# Reshaping a nanobody against a DUF3226 domain

A phenylalanine sits midway along a helical stretch of this target, with a pair of glutamates toward one end and a glutamine toward the other. The target is a DUF3226 domain-containing protein from Chroococcidiopsis, possibly just one domain of it, and the binder is a nanobody. All structures and changes in binding described here come from computer prediction, not from the laboratory.

Target sequence: MPARPTQISKPKLLIGEGSEEILFFNALLSQLNITDVQVLEYGGKPGLGRFLKTLPQISGYREITSLGITRDADDSARSAFQSICSGLRNARLPVPNKLGEITTTTPQISILNISKNRTKS

Starting nanobody: QVQLVETGGGLVQAGGSLRLSCATSGFVSSKSVRGWYRQAPGKERELVASIFSERYILYADSVKGRFTISRDNAKNTISLEMNSLKPDDTAVYYCNIVDTLNNYKQNWGQGTQVTVSS

Backbone model:
Amino acid sequence: MPARPTQISKPKLLIGEGSEEILFFNALLSQLNITDVQVLEYGGKPGLGRFLKTLPQISGYREITSLGITRDADDSARSAFQSICSGLRNARLPVPNKLGEITTTTPQISILNISKNRTKS
Amino acid sequence: QVQLVETGGGLVQAGGSLRLSCATSGFVSSKSVRGWYRQAPGKERELVASIFSERYILYADSVKGRFTISRDNAKNTISLEMNSLKPDDTAVYYCNIVDTLNNYKQNWGQGTQVTVSS
Repeated sequence: MPARPTQISKPKLLIGEGSEEILFFNALLSQLNITDVQVLEYGGKPGLGRFLKTLPQISGYREITSLGITRDADDSARSAFQSICSGLRNARLPVPNKLGEITTTTPQISILNISKNRTKS
Repeated sequence: QVQLVETGGGLVQAGGSLRLSCATSGFVSSKSVRGWYRQAPGKERELVASIFSERYILYADSVKGRFTISRDNAKNTISLEMNSLKPDDTAVYYCNIVDTLNNYKQNWGQGTQVTVSS
């Protein structure tokens, strides 16, 4: 649970593992003139489950229309995907069937992997 | 202040290759995000490739597998290797740097023309 008043003020949420993801994603959003996406950090691989459990309680969450979850797939894209799915299940949130797939829920949820040599546009 | 100069543009036949280079003068933070954008006549500027580090690289779907972005920290340059060029790749290509330490301020070069003939 964030001790500081983290608030969600935009309709789309993209969450990343650490500070480098936040810098990269915000720079891309600025370059693309995308202003309706908010980027939050979940604090590394061990922090994802906790962040997901607290996320629905953050002010503004009920207003979002989509949630993108990114994770580093260092060793295995399948293992990273299953870890995120487990975190979503434990948080009682909708779970996509596979990478890149968007759930039919509100918010729409999708899982995106980041790898050293294969970054999605 | 940061100045960006693109080189390497020109006329090439479809299927050919070009290598664009972007020389940077002035101070650029190691936490800057650098990229290549392009704009064809009558179209909006679009992202081609962006690089923060070897770990954080993004390509537009239309160029993935054909274009490669790289950076040379020693020479303070950014390169875009373009292979299997198509007429649809014809555009002015711009180098861009986003200063993540200065409210994501963007710096743009003047552009270099790439023309791919059929």

Residues are numbered sequentially along each chain, not by an antibody scheme.

In the starting model, the nanobody's Val33 (CDR1), Phe52 and Tyr56 (both CDR2) surround that phenylalanine, the target's Phe24. Framework Tyr37 joins Asn96, Val98 and Gln106 of CDR3 around the target's Gln31, while Arg55 of CDR2 forms a salt bridge with Asp72 in a target loop. Each step makes one swap in the running best, which is replaced only when a variant outranks it.

## Step 1: Q106W

Q106W versus the running best, in predicted binding: advantage to the running best. The nanobody's Gln106 hydrogen-bonds to the target's Ser30, including its backbone, and rests against Gln31. Tryptophan yields no reliable model of the complex, so its contacts are unknown. Its fused rings may be too bulky for this polar spot. Gln106 stays.

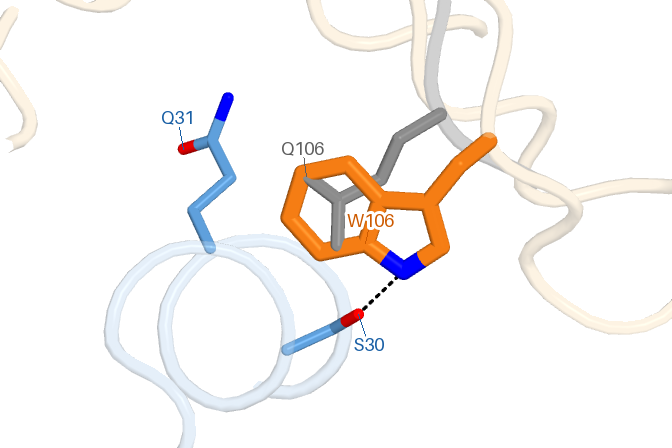
Q106W beside the target's Ser30 and Gln31, with the old side chain in gray, the new one in orange and target residues in blue. Throughout, dashed lines are the polar contacts of just the one model drawn; a bond that most other predictions lack is treated as absent in the text.

## Step 2: F52L

When it comes to F52L, predicted binding stays about where it was. Phe52 in CDR2 lies against the target's Glu20, Leu23 and Phe24. Leucine gives up Leu23 but still reaches the other two, which suggests that a sizable nonpolar side chain can serve here without being aromatic. A tie leaves the starting design in place.

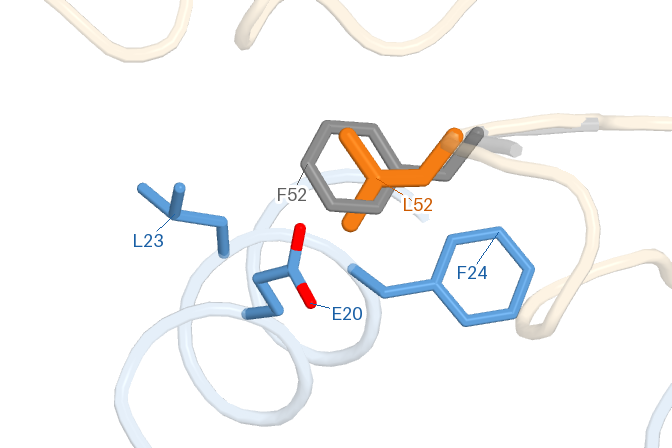
F52L with the target's Glu20, Leu23 and Phe24.

## Step 3: Y104H

In the model, Y104H appears to compromise binding. Tyr104 in CDR3 covers the target's Asn26 and Ala27, and with histidine the binder cannot be placed with confidence. An alanine leaves a low patch on a helix, over which a broad ring can lie. The smaller, more polar imidazole may cover it less well. Tyr104 is kept.

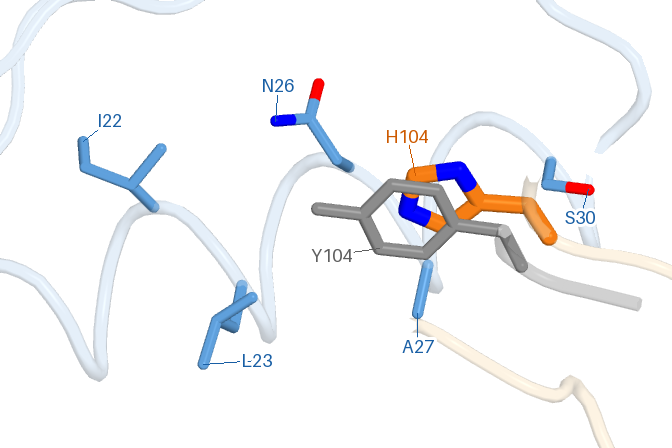
Y104H near the target's Leu23, Asn26, Ala27 and Ser30.

## Step 4: Y56N

Once Y56N is introduced, the predicted interaction strengthens. Tyr56 in CDR2 touches the target's Glu20, Glu21, Phe24 and Ile114 and hydrogen-bonds to Glu21. Asparagine no longer reaches Ile114, but it stays against Glu21 and Phe24, and its amide hydrogen-bonds to both glutamates.

Its neighbours adjust too. The binder's Ser53 gains a hydrogen bond to Glu20, Ser50 meets Phe24, and Leu58 moves from the target's Leu28 to Phe24. Removing a bulky ring plausibly lets CDR2 settle more comfortably against the helix. Y56N becomes the running best.

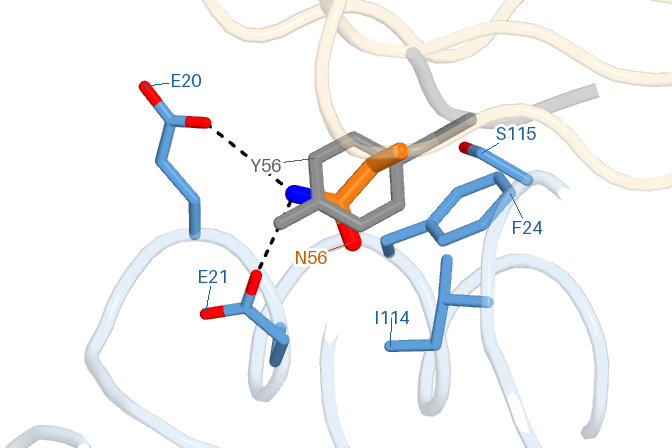
Y56N with the target's Glu20, Glu21, Phe24 and Ile114.

## Step 5: Y59R

If Y59R is made, predicted binding is comparable. Tyr59, at the end of CDR2, only grazes the target's Thr119, and arginine only grazes Ser115 and Lys116. The binder's Ile57 picks up contact with Lys116, and Ile69 gains a backbone hydrogen bond to Asn117. These additions along a target loop bring no clear benefit, so Tyr59 remains.

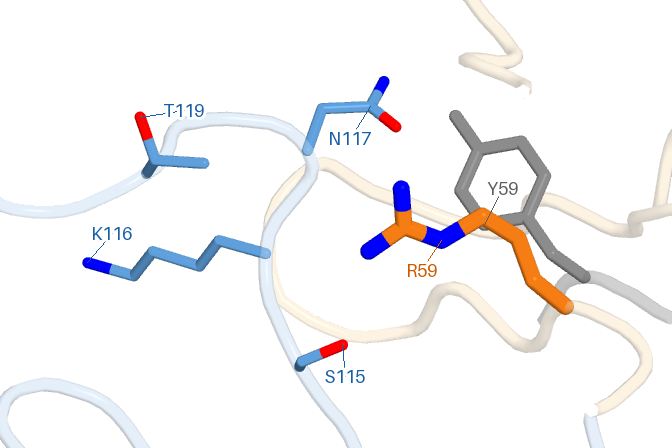
Y59R beside the target's Ser115, Lys116, Asn117 and Thr119.

## Step 6: Y104L

The model gives reason to expect that Y104L makes binding weaker. Where tyrosine lies across the target's Asn26 and Ala27, leucine touches Ala27 and Ser30. Over in CDR2, Asn56 loses its hydrogen bond to the target's Glu21. Nonpolar bulk alone seems a poor substitute for tyrosine, and the swap is dropped.

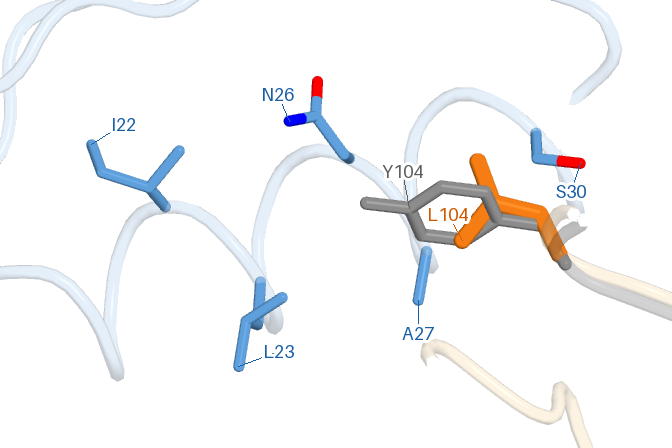
Y104L near the target's Leu23, Asn26, Ala27 and Ser30.

## Step 7: Y104F

Y104F versus the running best, in predicted binding: a large advantage to the running best. Phenylalanine keeps the ring that covers the target's Asn26 and Ala27 and lacks only the hydroxyl, yet no dependable pose emerges.

Histidine, leucine and phenylalanine all fall short, so the whole phenol group seems to matter. The contacts do not say why, since Tyr104 shows no hydrogen bond to the target. It stays.

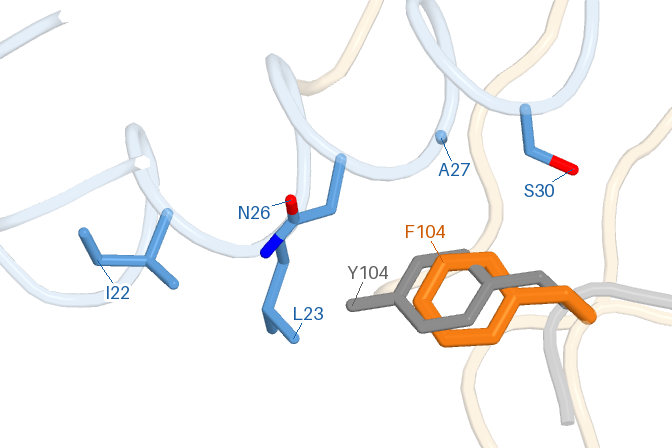
Y104F laid onto the earlier design's pose, near the target's Leu23, Asn26, Ala27 and Ser30.

## Step 8: Q106E

With Q106E, computed binding stays roughly where it was. In the running best, Gln106 simply rests on the target's Gln31, without its original hydrogen bonds to Ser30. Glutamate has nearly the same shape and does likewise, its charge apparently tolerated beside this uncharged patch.

The binder's Ile57, Tyr59 and Tyr104 gain contacts with the target's Lys116, Ser115 and Ser30, respectively, to no clear effect. The running best is unchanged.

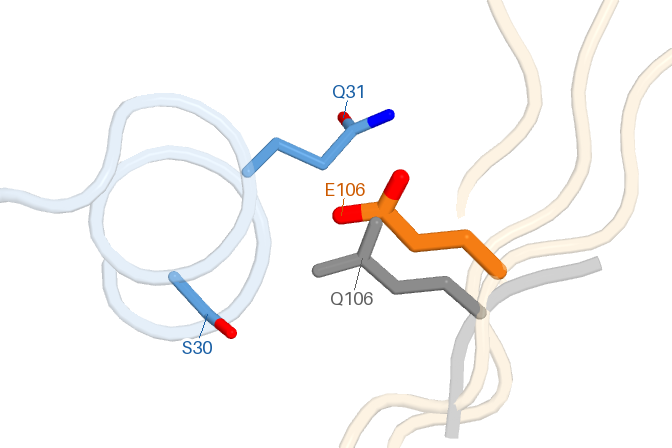
Q106E beside the target's Ser30 and Gln31.

## Step 9: F52H

By the prediction, F52H appears to impair binding. Histidine offers a ring in place of the one that lies on the target's Glu20, Leu23 and Phe24, but its position in the complex is uncertain. Since leucine was tolerated, the likelier need on this largely oily surface is nonpolar character rather than a ring as such. Phe52 is retained.

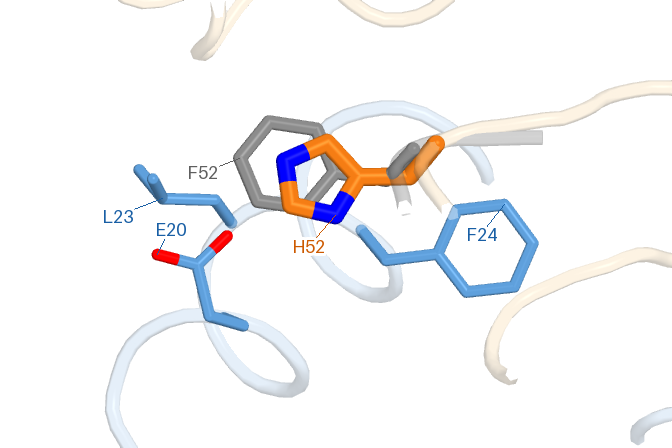
F52H with the target's Glu20, Leu23 and Phe24.

## Step 10: E54D

Once E54D is introduced, the predicted interaction weakens sharply. Glu54 in CDR2 has no stable contact with the target, and aspartate keeps its charge while shortening it by one methylene. Even so, the variant has no trustworthy pose.

Contacts cannot account for this. The shorter side chain might alter the turn that presents the binder's Phe52 and Arg55, but that is conjecture. Glu54 stays.

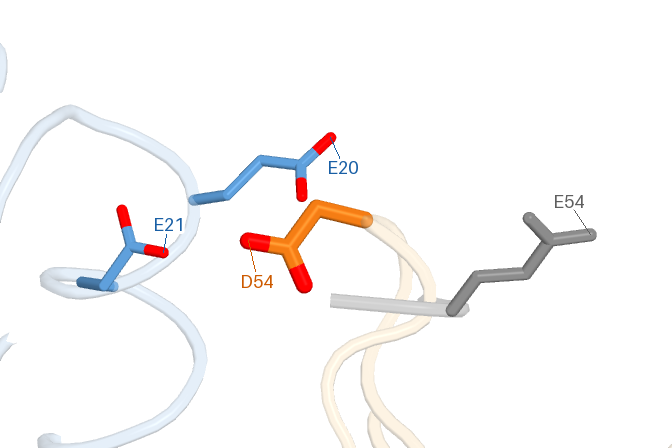
E54D laid onto the earlier design's pose, with the target's Glu20 and Glu21.

## Step 11: S53E

If S53E is made, the model expects poorer binding. Ser53 in CDR2 hydrogen-bonds to the target's Glu20, whereas glutamate brings a negative charge close to that same carboxylate. The binder's Asn56 also loses its hydrogen bonds to Glu20 and Glu21, and Leu58 leaves Phe24. Repulsion probably unsettles the surrounding loop, spreading the cost beyond one residue. The swap is discarded.

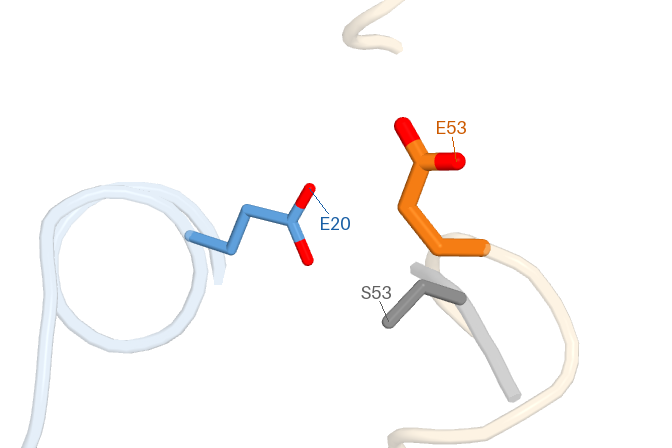
S53E next to the target's Glu20.

## Step 12: S50L

There is reason to expect that S50L weakens binding. Ser50, at the start of CDR2, touches the target's Phe24. Leucine touches both Phe24 and Leu28, and the binder's Leu58 regains Leu28 as well.

Extra nonpolar contact would ordinarily look attractive, so the contacts alone do not explain the decline. Space here may suit only a small residue. Ser50 is kept.

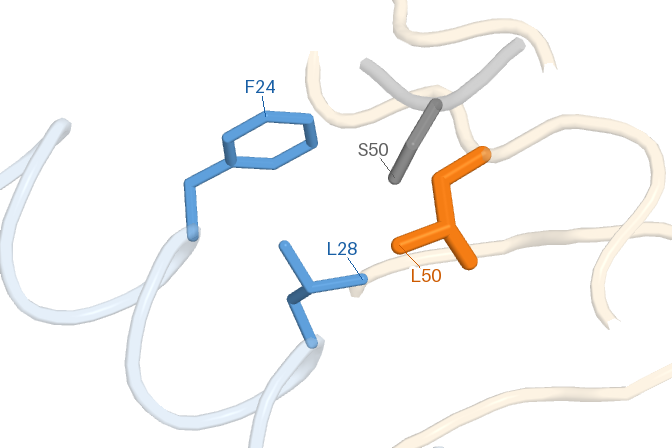
S50L with the target's Phe24 and Leu28.

## Step 13: V33A

V33A versus the running best, in predicted binding: a tie. Val33 in CDR1 sits on the target's Phe24 and Ala27, while alanine merely brushes Ala27 and Gln31. The binder's Ser50 and Leu58 lose Phe24, and Asn56 loses its hydrogen bond to Glu21.

The framework, however, gains. Tyr37 hydrogen-bonds to the backbone of the target's Gln31, and Leu47 meets Gln31 and Leu32. Gains at one end of the helix seem to offset losses at the other. Val33 remains.

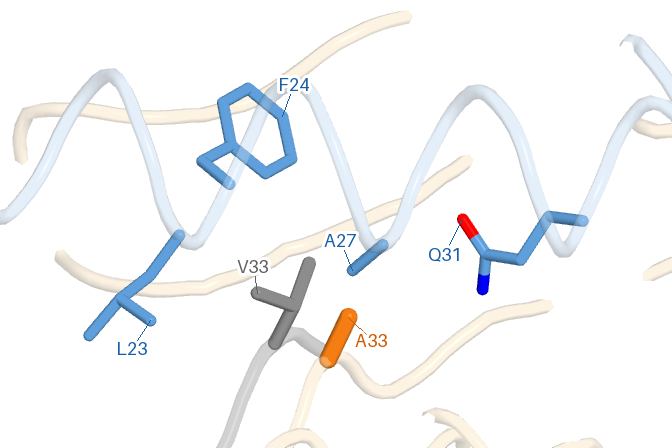
V33A among the target's Leu23, Phe24, Ala27 and Gln31.

## Step 14: S50Y

When it comes to S50Y, predicted binding gets worse. Tyrosine extends serine's contact with the target's Phe24 to Leu28 and Gln31, and hydrogen-bonds to the latter. The binder's Ile57 reaches Thr119, and Leu58 reaches Leu28.

As with leucine, a larger residue touches more and ranks lower. Bulk at position 50 may keep the rest of the binder from seating well, although the contacts do not show this directly. Serine stays.

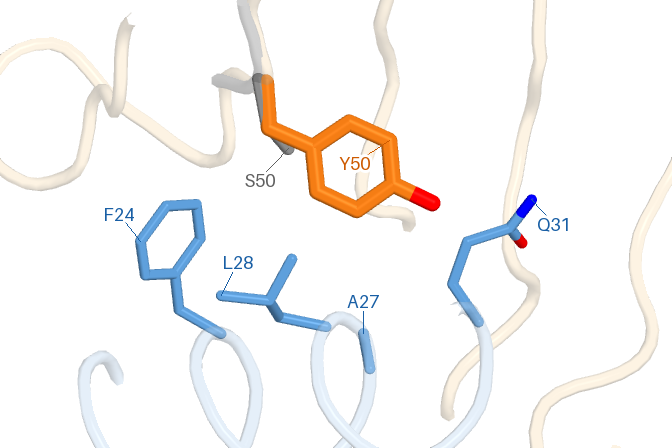
S50Y with the target's Phe24, Ala27, Leu28 and Gln31.

## Step 15: N56M

In the model, N56M appears to be neutral. Methionine lies against the target's Glu20, Glu21 and Phe24 without asparagine's hydrogen bonds. The binder's Ser53 loses its bond to Glu20, while Lys31 in CDR1 forms a salt bridge with that glutamate.

This refines the lesson of Y56N. If methionine does as well, the amide's hydrogen bonds are probably dispensable, and being rid of the tyrosine ring may matter more. Asn56 is carried forward.

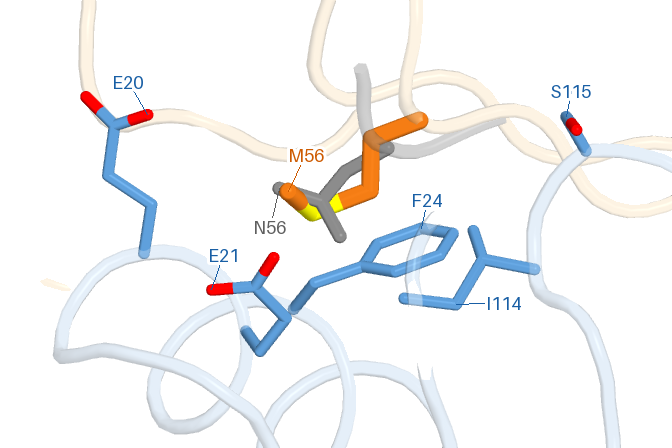
N56M with the target's Glu20, Glu21, Phe24 and Ile114.

## Step 16: F52V

Once F52V is introduced, the modelled interaction becomes much weaker. Phenylalanine's contacts with the target's Glu20, Leu23 and Phe24 give way to a complex that cannot be confidently modelled. Valine is nonpolar like leucine, but shorter and branched next to the backbone. Taken with the histidine result, this suggests that position 52 needs both nonpolar character and reach. Phe52 is kept.

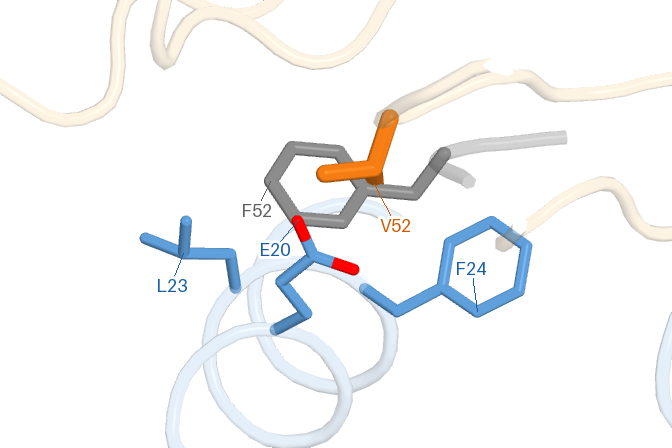
F52V with the target's Glu20, Leu23 and Phe24.

## Step 17: Q106H

If Q106H is made, the prediction is for better binding. Histidine keeps glutamine's contact with the target's Gln31 and restores a hydrogen bond to Ser30. In the framework, Tyr37 bonds to the backbone of Gln31, and Leu47 settles against Gln31 and Leu32. In exchange, the binder's Ser50 leaves Phe24, and Ser53 and Asn56 lose their hydrogen bonds to Glu20.

V33A produced the same framework contacts and only tied, so they may not be the whole explanation. A compact polar ring plausibly fits beside Ser30 where tryptophan is too large. Q106H joins Y56N in the running best.

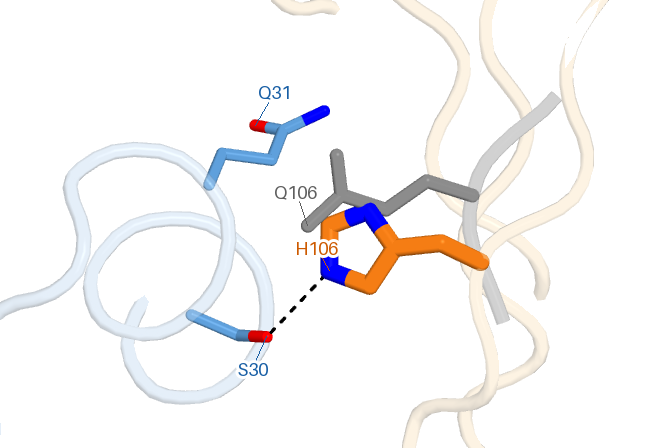
Q106H beside the target's Ser30 and Gln31.

## Step 18: L58H

There is reason to expect that L58H makes binding stronger. In the running best, Leu58 of CDR2 is back against the target's Leu28, and histidine rests on the same residue. With no new partner, the contacts leave the gain unexplained. An imidazole can offer a flat face to leucine while turning a polar edge toward water, which may suit this spot. The swap is adopted.

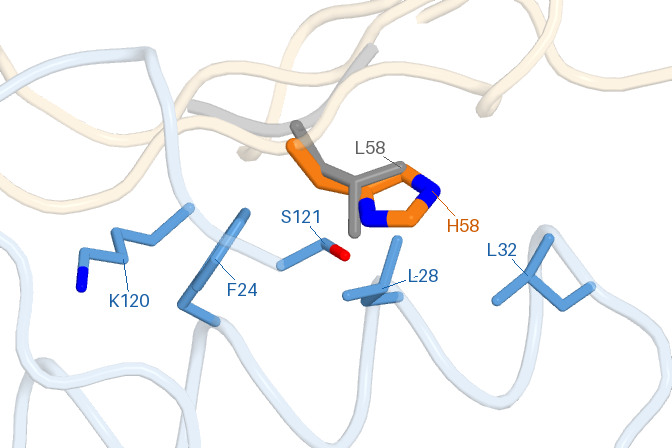
L58H near the target's Phe24, Leu28, Leu32 and Lys120.

## The resulting design

The best design overall carries Y56N + L58H + Q106H. Its predicted binding is far better than that of the starting nanobody, though the modelled interface is only moderately confident.

Final nanobody: QVQLVETGGGLVQAGGSLRLSCATSGFVSSKSVRGWYRQAPGKERELVASIFSERNIHYADSVKGRFTISRDNAKNTISLEMNSLKPDDTAVYYCNIVDTLNNYKHNWGQGTQVTVSS

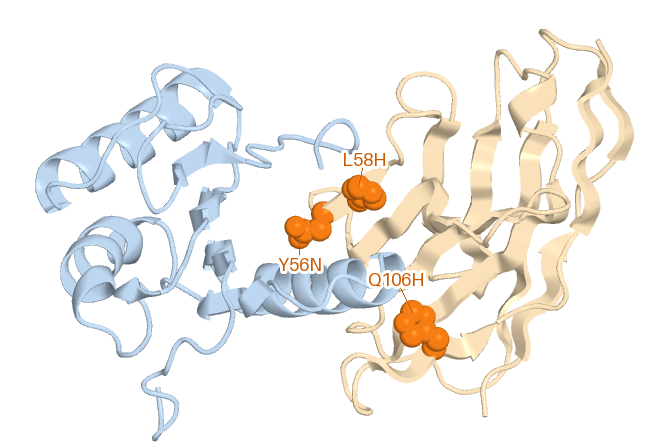
The whole final complex, with the target in pale blue, the binder in pale orange and the side chains that differ from the start as orange spheres.

## What this target wants from a binder

The predictions favor nonpolar cover along the target's helix. In the final model, the binder's Val33, Phe52 and Asn56 surround Phe24, Lys31 and Thr100 lie on Leu23, and Val33, Val98 and Tyr104 cover Ala27. Position 52 does best with a long nonpolar side chain, phenylalanine or leucine, and position 104 with tyrosine. Position 56 favors asparagine over tyrosine, with methionine comparable, and position 58 favors histidine against the target's Leu28.

Around the target's Gln31, the model places polar partners. The binder's Tyr37, Ser50 and Asn96 hydrogen-bond to it, Leu47 rests alongside, and His106 bonds to the neighbouring Ser30. The binder's Arg55 pairs with the target's Asp72 and Asp74, although no swap tests its importance.

The predictions disfavor bulk at binder position 50, tryptophan at 106, a short or polar residue at 52, and a negative charge at 53, facing the target's Glu20. They also warn against the seemingly mild Y104F and E54D. Added contacts with the target's loop around Lys116 bring no evident reward, so the favored design keeps Ser50 small, retains Phe52, Glu54 and Tyr104, and fits closely along the helix.